The surface this nanobody covers is a mostly helical face of a MarR family winged helix-turn-helix transcriptional regulator from Actinomycetes. Nonpolar side chains lie there among arginines and acidic residues. All structures here are predictions, and every verdict on binding is computed from their interfaces rather than measured.

Target: MDTDQASFTEPEGSDPSKAPGTEMHRKTFHLMRRVLQEHGAHWQTRLPQLTKPQYAALRAIRERPGIEQSAVATVAGIDKATLALVLLRLEQRGLITRAVDPLDRRRRLVHLTDDGDREVRNTFPAAAEVDAFLLDRLTPREGQQLLDLLTKLSAGQ

Starting nanobody: QVQLQESGGGLVQAGGSLRLSCAASGGTFEIELMAWFRQAPGKAREFAAGIAWYGKRTDYEDSVKGRFTISRDNAKNTMYLQMNSLKPEDTAVYYCAAVLGEKAGDWSPEDSYDYWGKGTQVTVSS

In silico complex, binder last:
């Protein structure tokens, strides 16, 4: 008797849908990735001239004029490699300026130009509508719960 | 700096209707949420209705659901409250409030709002 029949049919006890917790964890981050991908696709349609990291960087710099370059990554929620490319592109477009800190020549301070400030103001309505496209699927209370849970996840060490 | 101005208050008989307006001016591009609060005589100021400035989300306090409709006109930076089937207990000063920037999803705490109007009186007589 060949027991490979049980191997070929895969024991039903190993069904991921019946192992709560383990499959829930993997499905959670899969869904997060799909939500972010959908957000990005909608963003590209509405705002093809400015990437999400570029906009986030401009917002961070507008909030904190003269922010030190490396701190923009933390405030904007983007990784350092992405930040380097973002700041270069924004500077090339005339949306920011960078200057060496006269008190510490190892530091670069970042400011919006007038064009950069205008870019943020003109982009805000469309960026807010892209967010709303997804958030409209939730009630305000569900949105509160989501924000609270994501805050808990992001505050871990 | 955002300034909010309410209008449309007044005296109306029970069963009647009123439409409030709240015009926002100054630094308004970052408004993401607007709401109406009301303060009845001798009571704390309480959330009545709120509207996301982008998208379709609205929220209503239970006692006004089905009778009040919140809406907005982004081109005019104006929020509206259509109040139908008014009752004497709807008598209150109605305040417009706004939140700038990204905020939490719970709209009812008044401490979440950054800017406030001076209020407009609504009086519903029997």
């Amino acid at each position: 008797m060949d027991t490979d029949q049980a191997s070929f049919t895969e024991p039903e006890g190993s069904d991921p849908s019946k192992a709560p917790g383990t499959e829930m964890h993997r499905k959670t981050f899969h869904l997060m990735r799909r939500v972010l991908q959908e957000h990005g696709a909608h963003w590209q349609t509405r705002l093809p001239q400015l990437t999400k990291p570029q906009y986030a960087a401009l917002r961070a710099i507008r909030e904190r004029p003269g922010i030190e370059q490396s701190a923009v990554a933390t405030v904007a929620g983007i990784d350092k490699a992405t930040l380097a490319l973002v700041l270069l592109r924004l500077e090339q477009r005339g949306l920011i300026t960078r200057a060496v800190d006269p008190l510490d020549r190892r530091r670069r301070l970042v400011h919006l130009t007038d064009d950069g400030d205008r870019e943020v103001r003109n982009t805000f309505p469309a960026a807010a509508e892209v967010d709303a496209f997804l958030l409209d699927r939730l009630t305000p209370r569900e949105g509160q719960q989501l924000l609270d849970l994501l805050t808990k996840l992001s505050a871990g060490q | 700096q955002v300034q909010l101005q309410e209008s449309g208050g007044g005296l109306v008989q029970a069963g009647g209707s009123l439409r409030l307006s709240c015009a926002a001016s100054g630094g308004t591009f970052e408004i993401e949420l607007m709401a109406w609060f009301r303060q009845a005589p001798g009571k704390a100021r309480e959330f009545a209705a709120g509207i996301a400035w982008y998208g379709k989300r609205t929220d209503y306090e239970d006692s006004v659901k089905g009778r009040f409709t919140i809406s907005r006109d982004n081109a005019k930076n104006t929020m509206y409250l259509q109040m139908n089937s008014l009752k004497p207990e709807d008598t209150a000063v109605y305040y417009c409030a706004a939140v700038l920037g990204e905020k939490a999803g719970d709209w009812s705490p008044e401490d979440s709002y950054d800017y406030w109007g001076k209020g407009t009186q609504v009086t519903v007589s029997s």

Residues are numbered sequentially along each chain, not by an antibody scheme. Every replacement is in the nanobody, and each candidate is compared with the parent sequence, the best design up to that point.

The first candidate combines Y54W in CDR2 with G105H in CDR3. Y54 lies against the target's F124, P125, A128 and E129, while G105 only grazes its P140 and Q144. The result is a predicted loss. W54 keeps the same partners and H105 gains a backbone hydrogen bond to Q144, but the binder's D59 and D106 stop packing on P140 and Q144. The added bulk may unsettle that end of the interface.

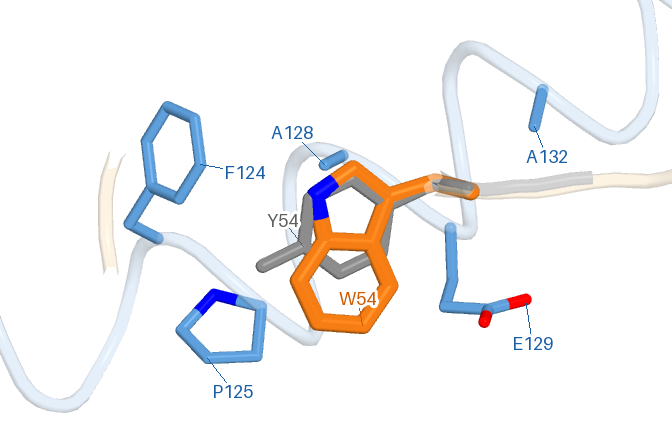
Y54W beside F124, P125, A128 and E129, with the old side chain gray, the new one orange and target residues blue. These views use one predicted model apiece and draw its polar contacts as dashes; the text counts only contacts that most of the models share.

Y54H and G105T alter the same positions, the tyrosine on the target's F124 patch and the glycine near its Q144. A large predicted loss follows, and the nanobody can no longer be placed reliably. Histidine may be too small and polar for the patch, though threonine could also be responsible.

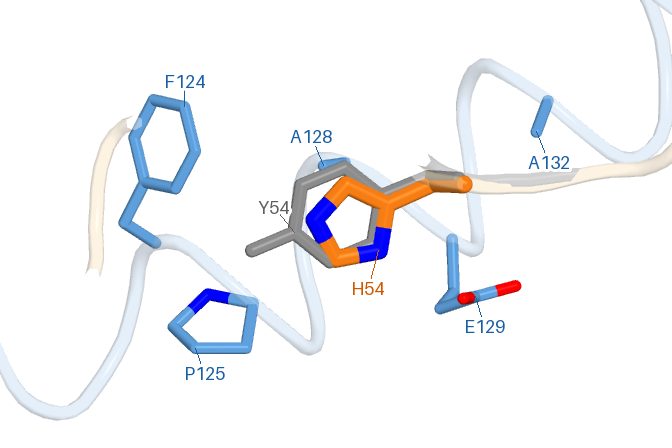
Y54H with target residues F124, P125, A128 and E129.

K56Y and T58Y put aromatic rings in CDR2, where K56 rests on the target's D136 and forms a backbone hydrogen bond with it, and T58 brushes P140. The predicted loss is large. No dependable binding mode emerges, perhaps because the rings crowd the loop or because a positive charge beside D136 is gone.

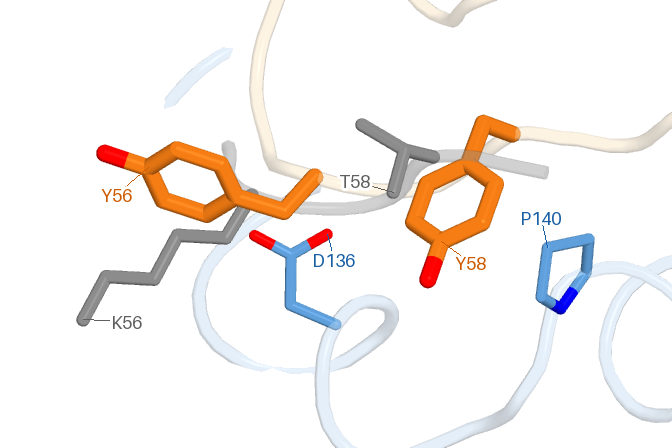
K56Y and T58Y near the target's D136 and P140.

G55L replaces a CDR2 glycine that only skims the target's E129, A132 and D136. This brings a large predicted loss and leaves the nanobody's position uncertain. A residue with little contact can still matter: glycine probably fits where a side chain cannot, or permits a backbone turn that other residues resist.

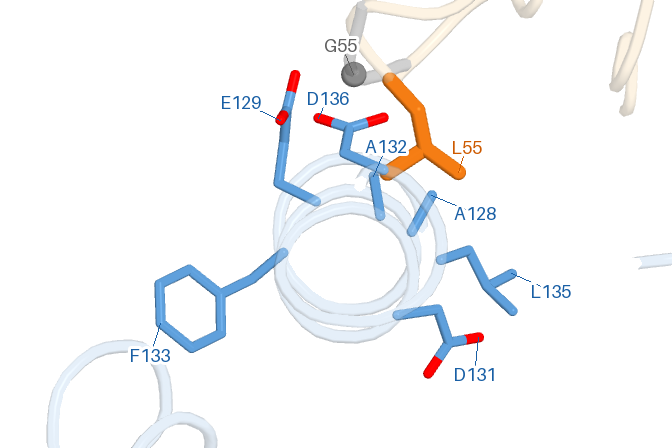
G55L laid onto the parent's pose, near the target's E129, A132 and D136.

R57G and D59G remove CDR2 side chains that lean on the target's L135 and P140, respectively. The candidate shows a large predicted loss, with no trustworthy placement. Glycines offer little packing surface and make a loop more flexible, and either effect could contribute.

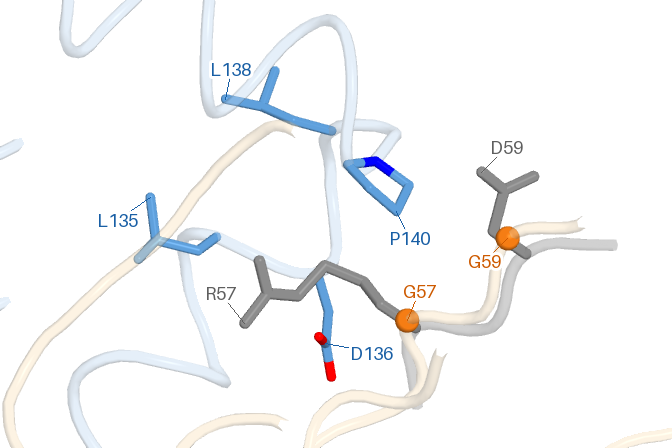
R57G and D59G with target residues L135, D136 and P140.

Next, E30I accompanies G55L. In CDR1, E30 forms a salt bridge with the target's R62 and touches F124, while G55 sits near A132. The outcome is a large predicted loss, without a settled arrangement of the two proteins. Since G55L does this alone, the candidate says little about the value of the salt bridge.

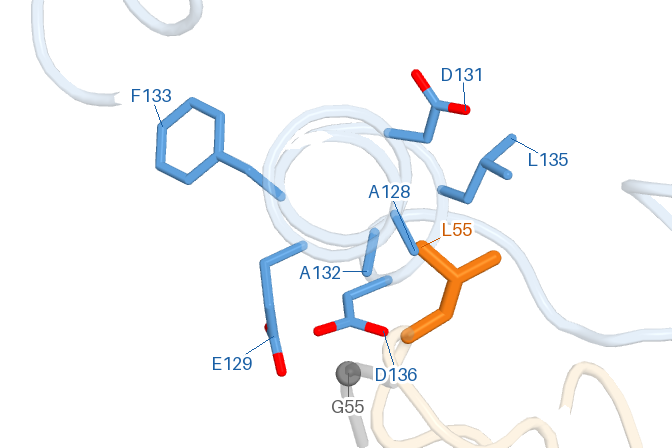
G55L laid onto the parent's pose, among the target's A128, E129, A132 and D136.

G55T and T58A change residues in faint contact with the target, the glycine near A132 and the threonine near P140. They produce a large predicted loss, and the complex is poorly defined. Even a modest side chain at 55 may be too much, although the alanine's effect cannot be separated out.

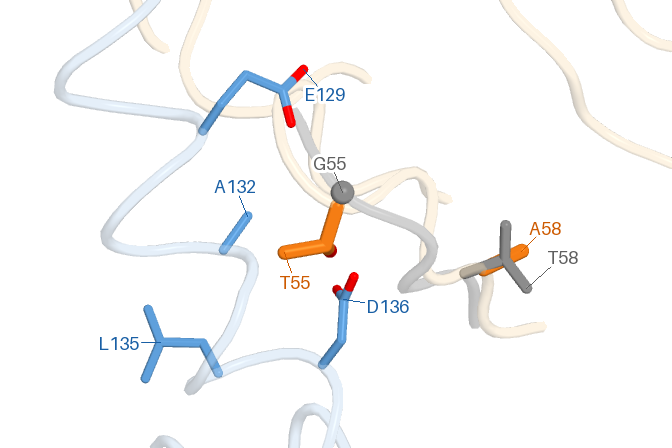
G55T and T58A laid onto the parent's pose, with the target's E129, A132, L135 and D136.

F29W is paired with T58V. F29, in CDR1, nestles against the target's R62, R121 and F124, and T58 has only its light contact with P140. Together they give a predicted gain, and this becomes the parent sequence. W29 keeps the old partners and also reaches V120, while V58 remains at the margin. A broad indole ring suits the nonpolar stems of arginines and a neighboring phenylalanine, so tryptophan is the likelier contributor, though it is not tested alone.

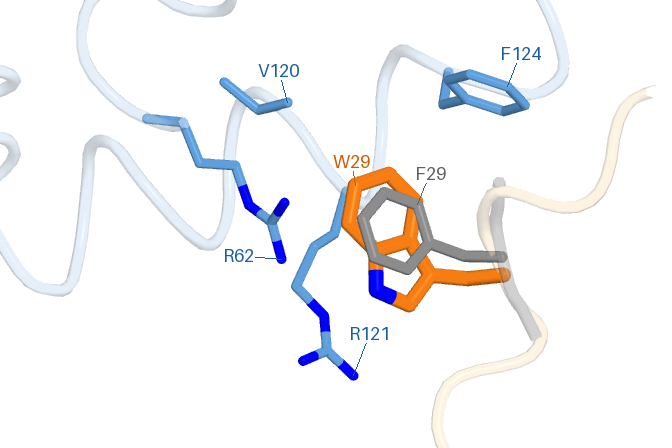
F29W with the target's R62, V120, R121 and F124.

W29F and V58I then shrink the ring lying on the target's R62, V120, R121 and F124 and enlarge the valine near P140. A predicted loss results. F29 retains only R62 and R121, I58 still scarcely meets P140, and the binder's R57 loses a contact it makes with D136 in the parent. This fits a preference for the larger ring, but isoleucine may share the cost.

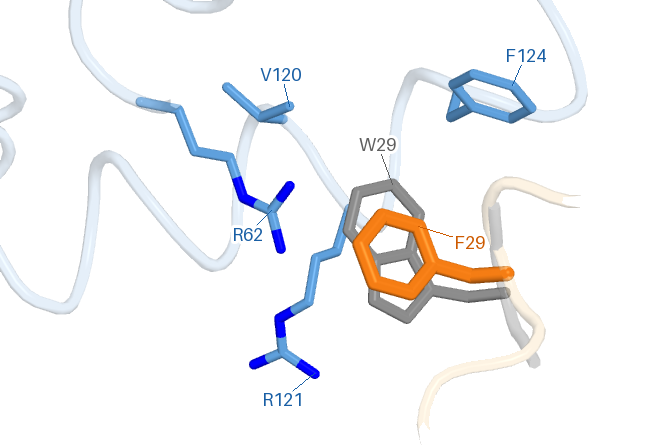
W29F with the target's R62, V120, R121 and F124.

Y54S and K56Y exchange the tyrosine covering the target's F124 and P125 and the lysine against its D136. The predicted loss is large, and no reliable pose is found. Serine cannot cover what a ring does, and K56Y has already appeared in a similar outcome, so either could be the cause.

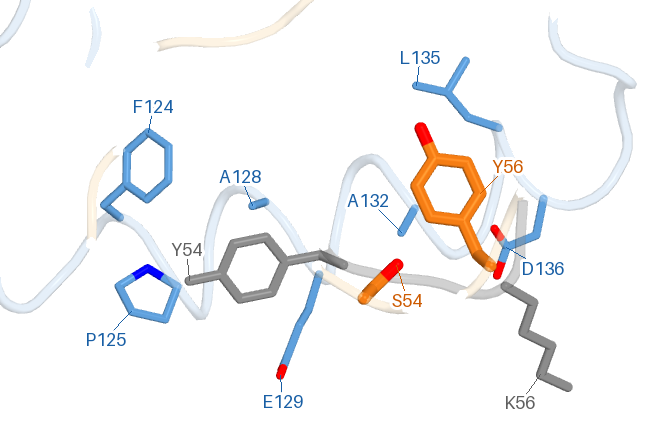
Y54S and K56Y laid onto the parent's pose, with the target's F124, P125, A128 and D136.

D59H and D106G replace the aspartate resting on the target's P140 and the CDR3 aspartate that makes a backbone hydrogen bond to Q144. Predicted binding is essentially unchanged, and the parent stays. H59 still packs on P140, while G106 keeps only a slight touch on Q144. Neither negative charge seems essential, unless the two replacements offset each other.

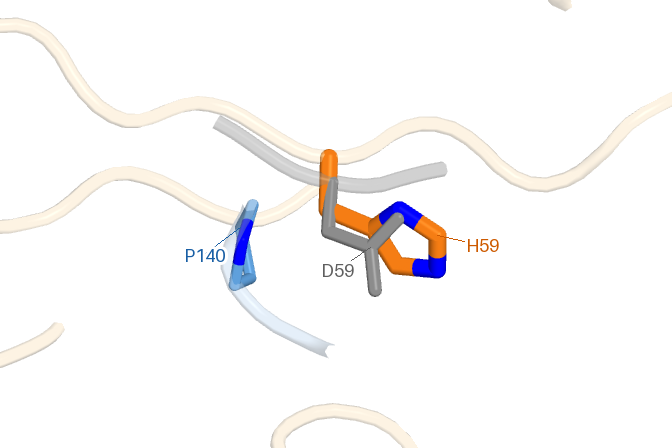
D59H beside the target's P140.

Y54V comes with E102Y in CDR3. Y54 spans the target's F124, P125, A128 and E129, whereas E102 just reaches R59. This candidate yields a large predicted loss. V54 holds A128 and E129 but lets go of F124 and P125, and Y102 makes no closer contact with R59. Valine's short reach is a plausible cause, and so is the removal of an acid near the arginine.

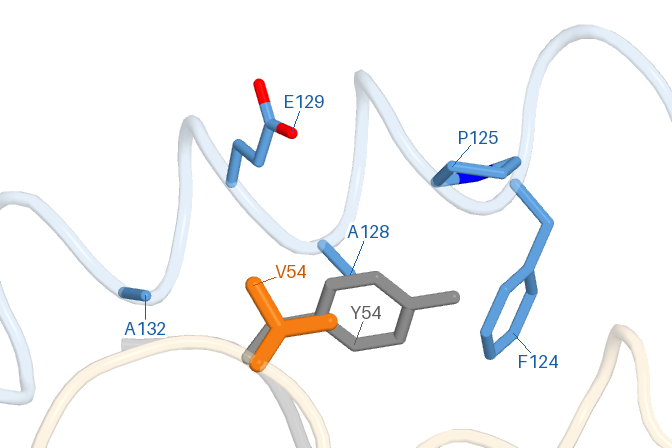
Y54V with the target's F124, P125, A128 and E129.

K56R and D59G change the lysine on the target's D136 and the aspartate on its P140. A large loss is predicted. R56 preserves both the packing and the backbone hydrogen bond, but G59 has no stable contact. Given that histidine is tolerated at 59, the missing side chain is the likelier cause, although arginine is not cleared.

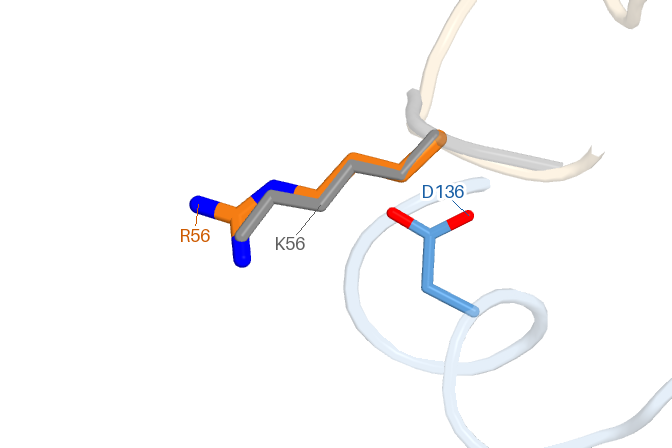
K56R beside the target's D136.

G55E places an acid where the parent's glycine lightly meets the target's A132 and D136. It leads to a large predicted loss, with the nanobody's placement unresolved. Repulsion from D136 may contribute, but uncharged leucine fares just as poorly, which points to limited room or backbone shape.

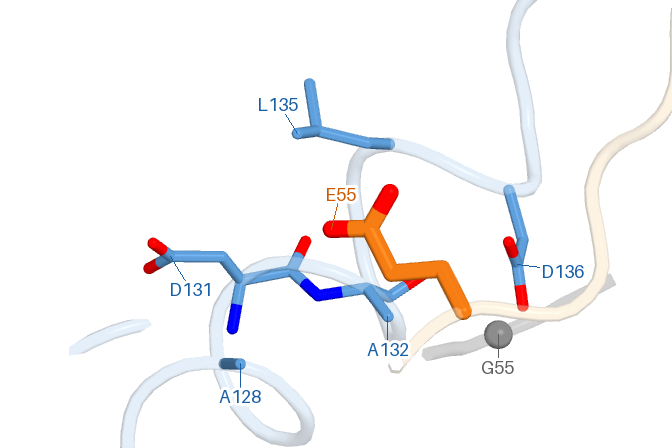
G55E laid onto the parent's pose, near the target's D131, A132 and D136.

E102D shortens the CDR3 acid at the fringe of the target's R59 by one methylene group. The outcome is a predicted gain, and the replacement joins the parent sequence. D102 also makes only faint contact with R59, so the contacts do not explain the difference. The shorter, less flexible side chain may hold its charge more steadily near the arginine.

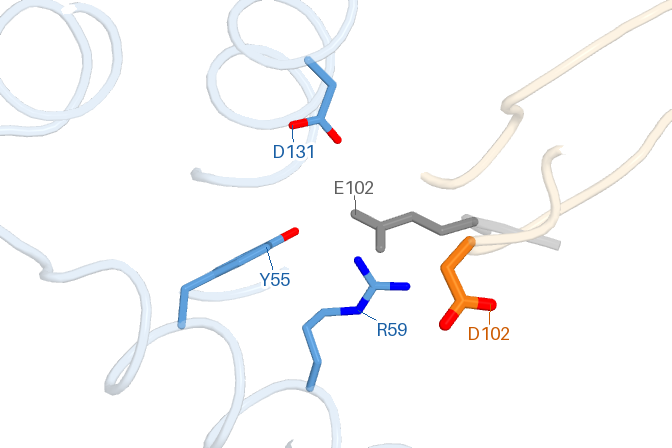
E102D with the target's Y55, R59 and D131.

E32I in CDR1 and P109S in CDR3 replace residues with no stable target contact in the current parent, although E32 touches F124 in the starting design. The pair gives a predicted gain, and both are carried forward. I32 packs on the target's F124, while S109 makes no lasting contact. A nonpolar side chain probably suits that ring better than a carboxylate does, but serine could also help by changing the loop's shape.

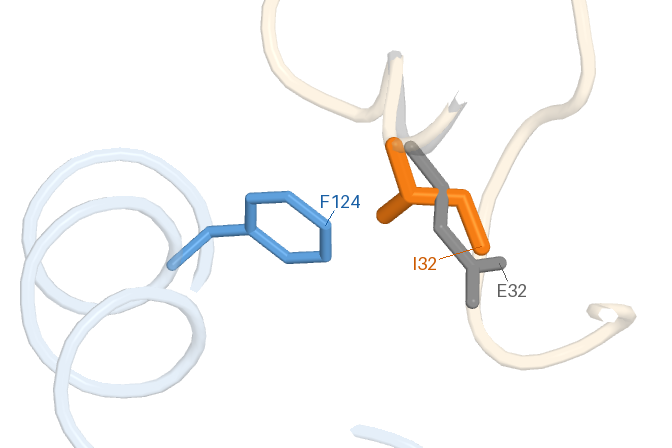
E32I beside the target's F124.

W107D puts a small acid in place of the CDR3 tryptophan lying on the target's P140. The predicted loss is large. D107 leaves P140 and only brushes Q144, and a new contact between the binder's A104 and the target's L147 does not compensate. Aromatic faces pack well against proline rings, and aspartate presumably cannot supply that surface.

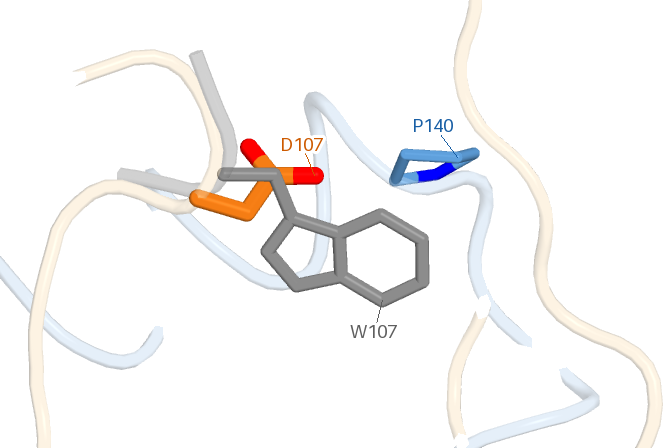
W107D beside the target's P140.

The best design overall carries F29W, E32I, T58V, E102D and P109S, and shows a large predicted gain over the start. In its confidently modelled interface, both D102 and E30 form salt bridges with the target's R59, though E30 also lies near the like-charged E63.

Final nanobody: QVQLQESGGGLVQAGGSLRLSCAASGGTWEIILMAWFRQAPGKAREFAAGIAWYGKRVDYEDSVKGRFTISRDNAKNTMYLQMNSLKPEDTAVYYCAAVLGDKAGDWSSEDSYDYWGKGTQVTVSS

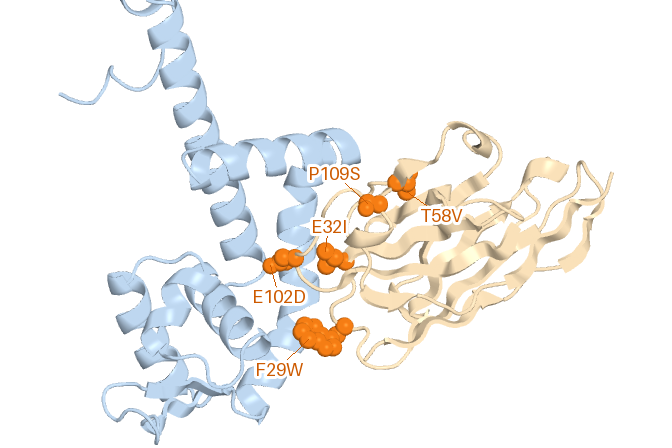
The final complex, with the target pale blue, the nanobody pale orange and side chains that differ from the start as orange spheres.

The predictions favor a binder that surrounds the target's F124 with aromatic and nonpolar side chains: tryptophan at 29, which also covers R62, V120 and R121, isoleucine at 32, and tyrosine at 54, which extends over P125, A128 and E129. At the target's P140 they favor tryptophan at 107 and a side chain to pack at 59, where aspartate or histidine appears to serve. Between these patches, the best design keeps K56 and R57 against the target's D136 and L135, with glycine at 55. Near the target's R59, an acid at 102 is preferred, aspartate over glutamate.

The predictions argue most directly against adding a side chain at 55 or trading W107 for a small acid. On the evidence of paired replacements, they also discourage smaller residues at 54, tyrosine at 56 and glycine at 59.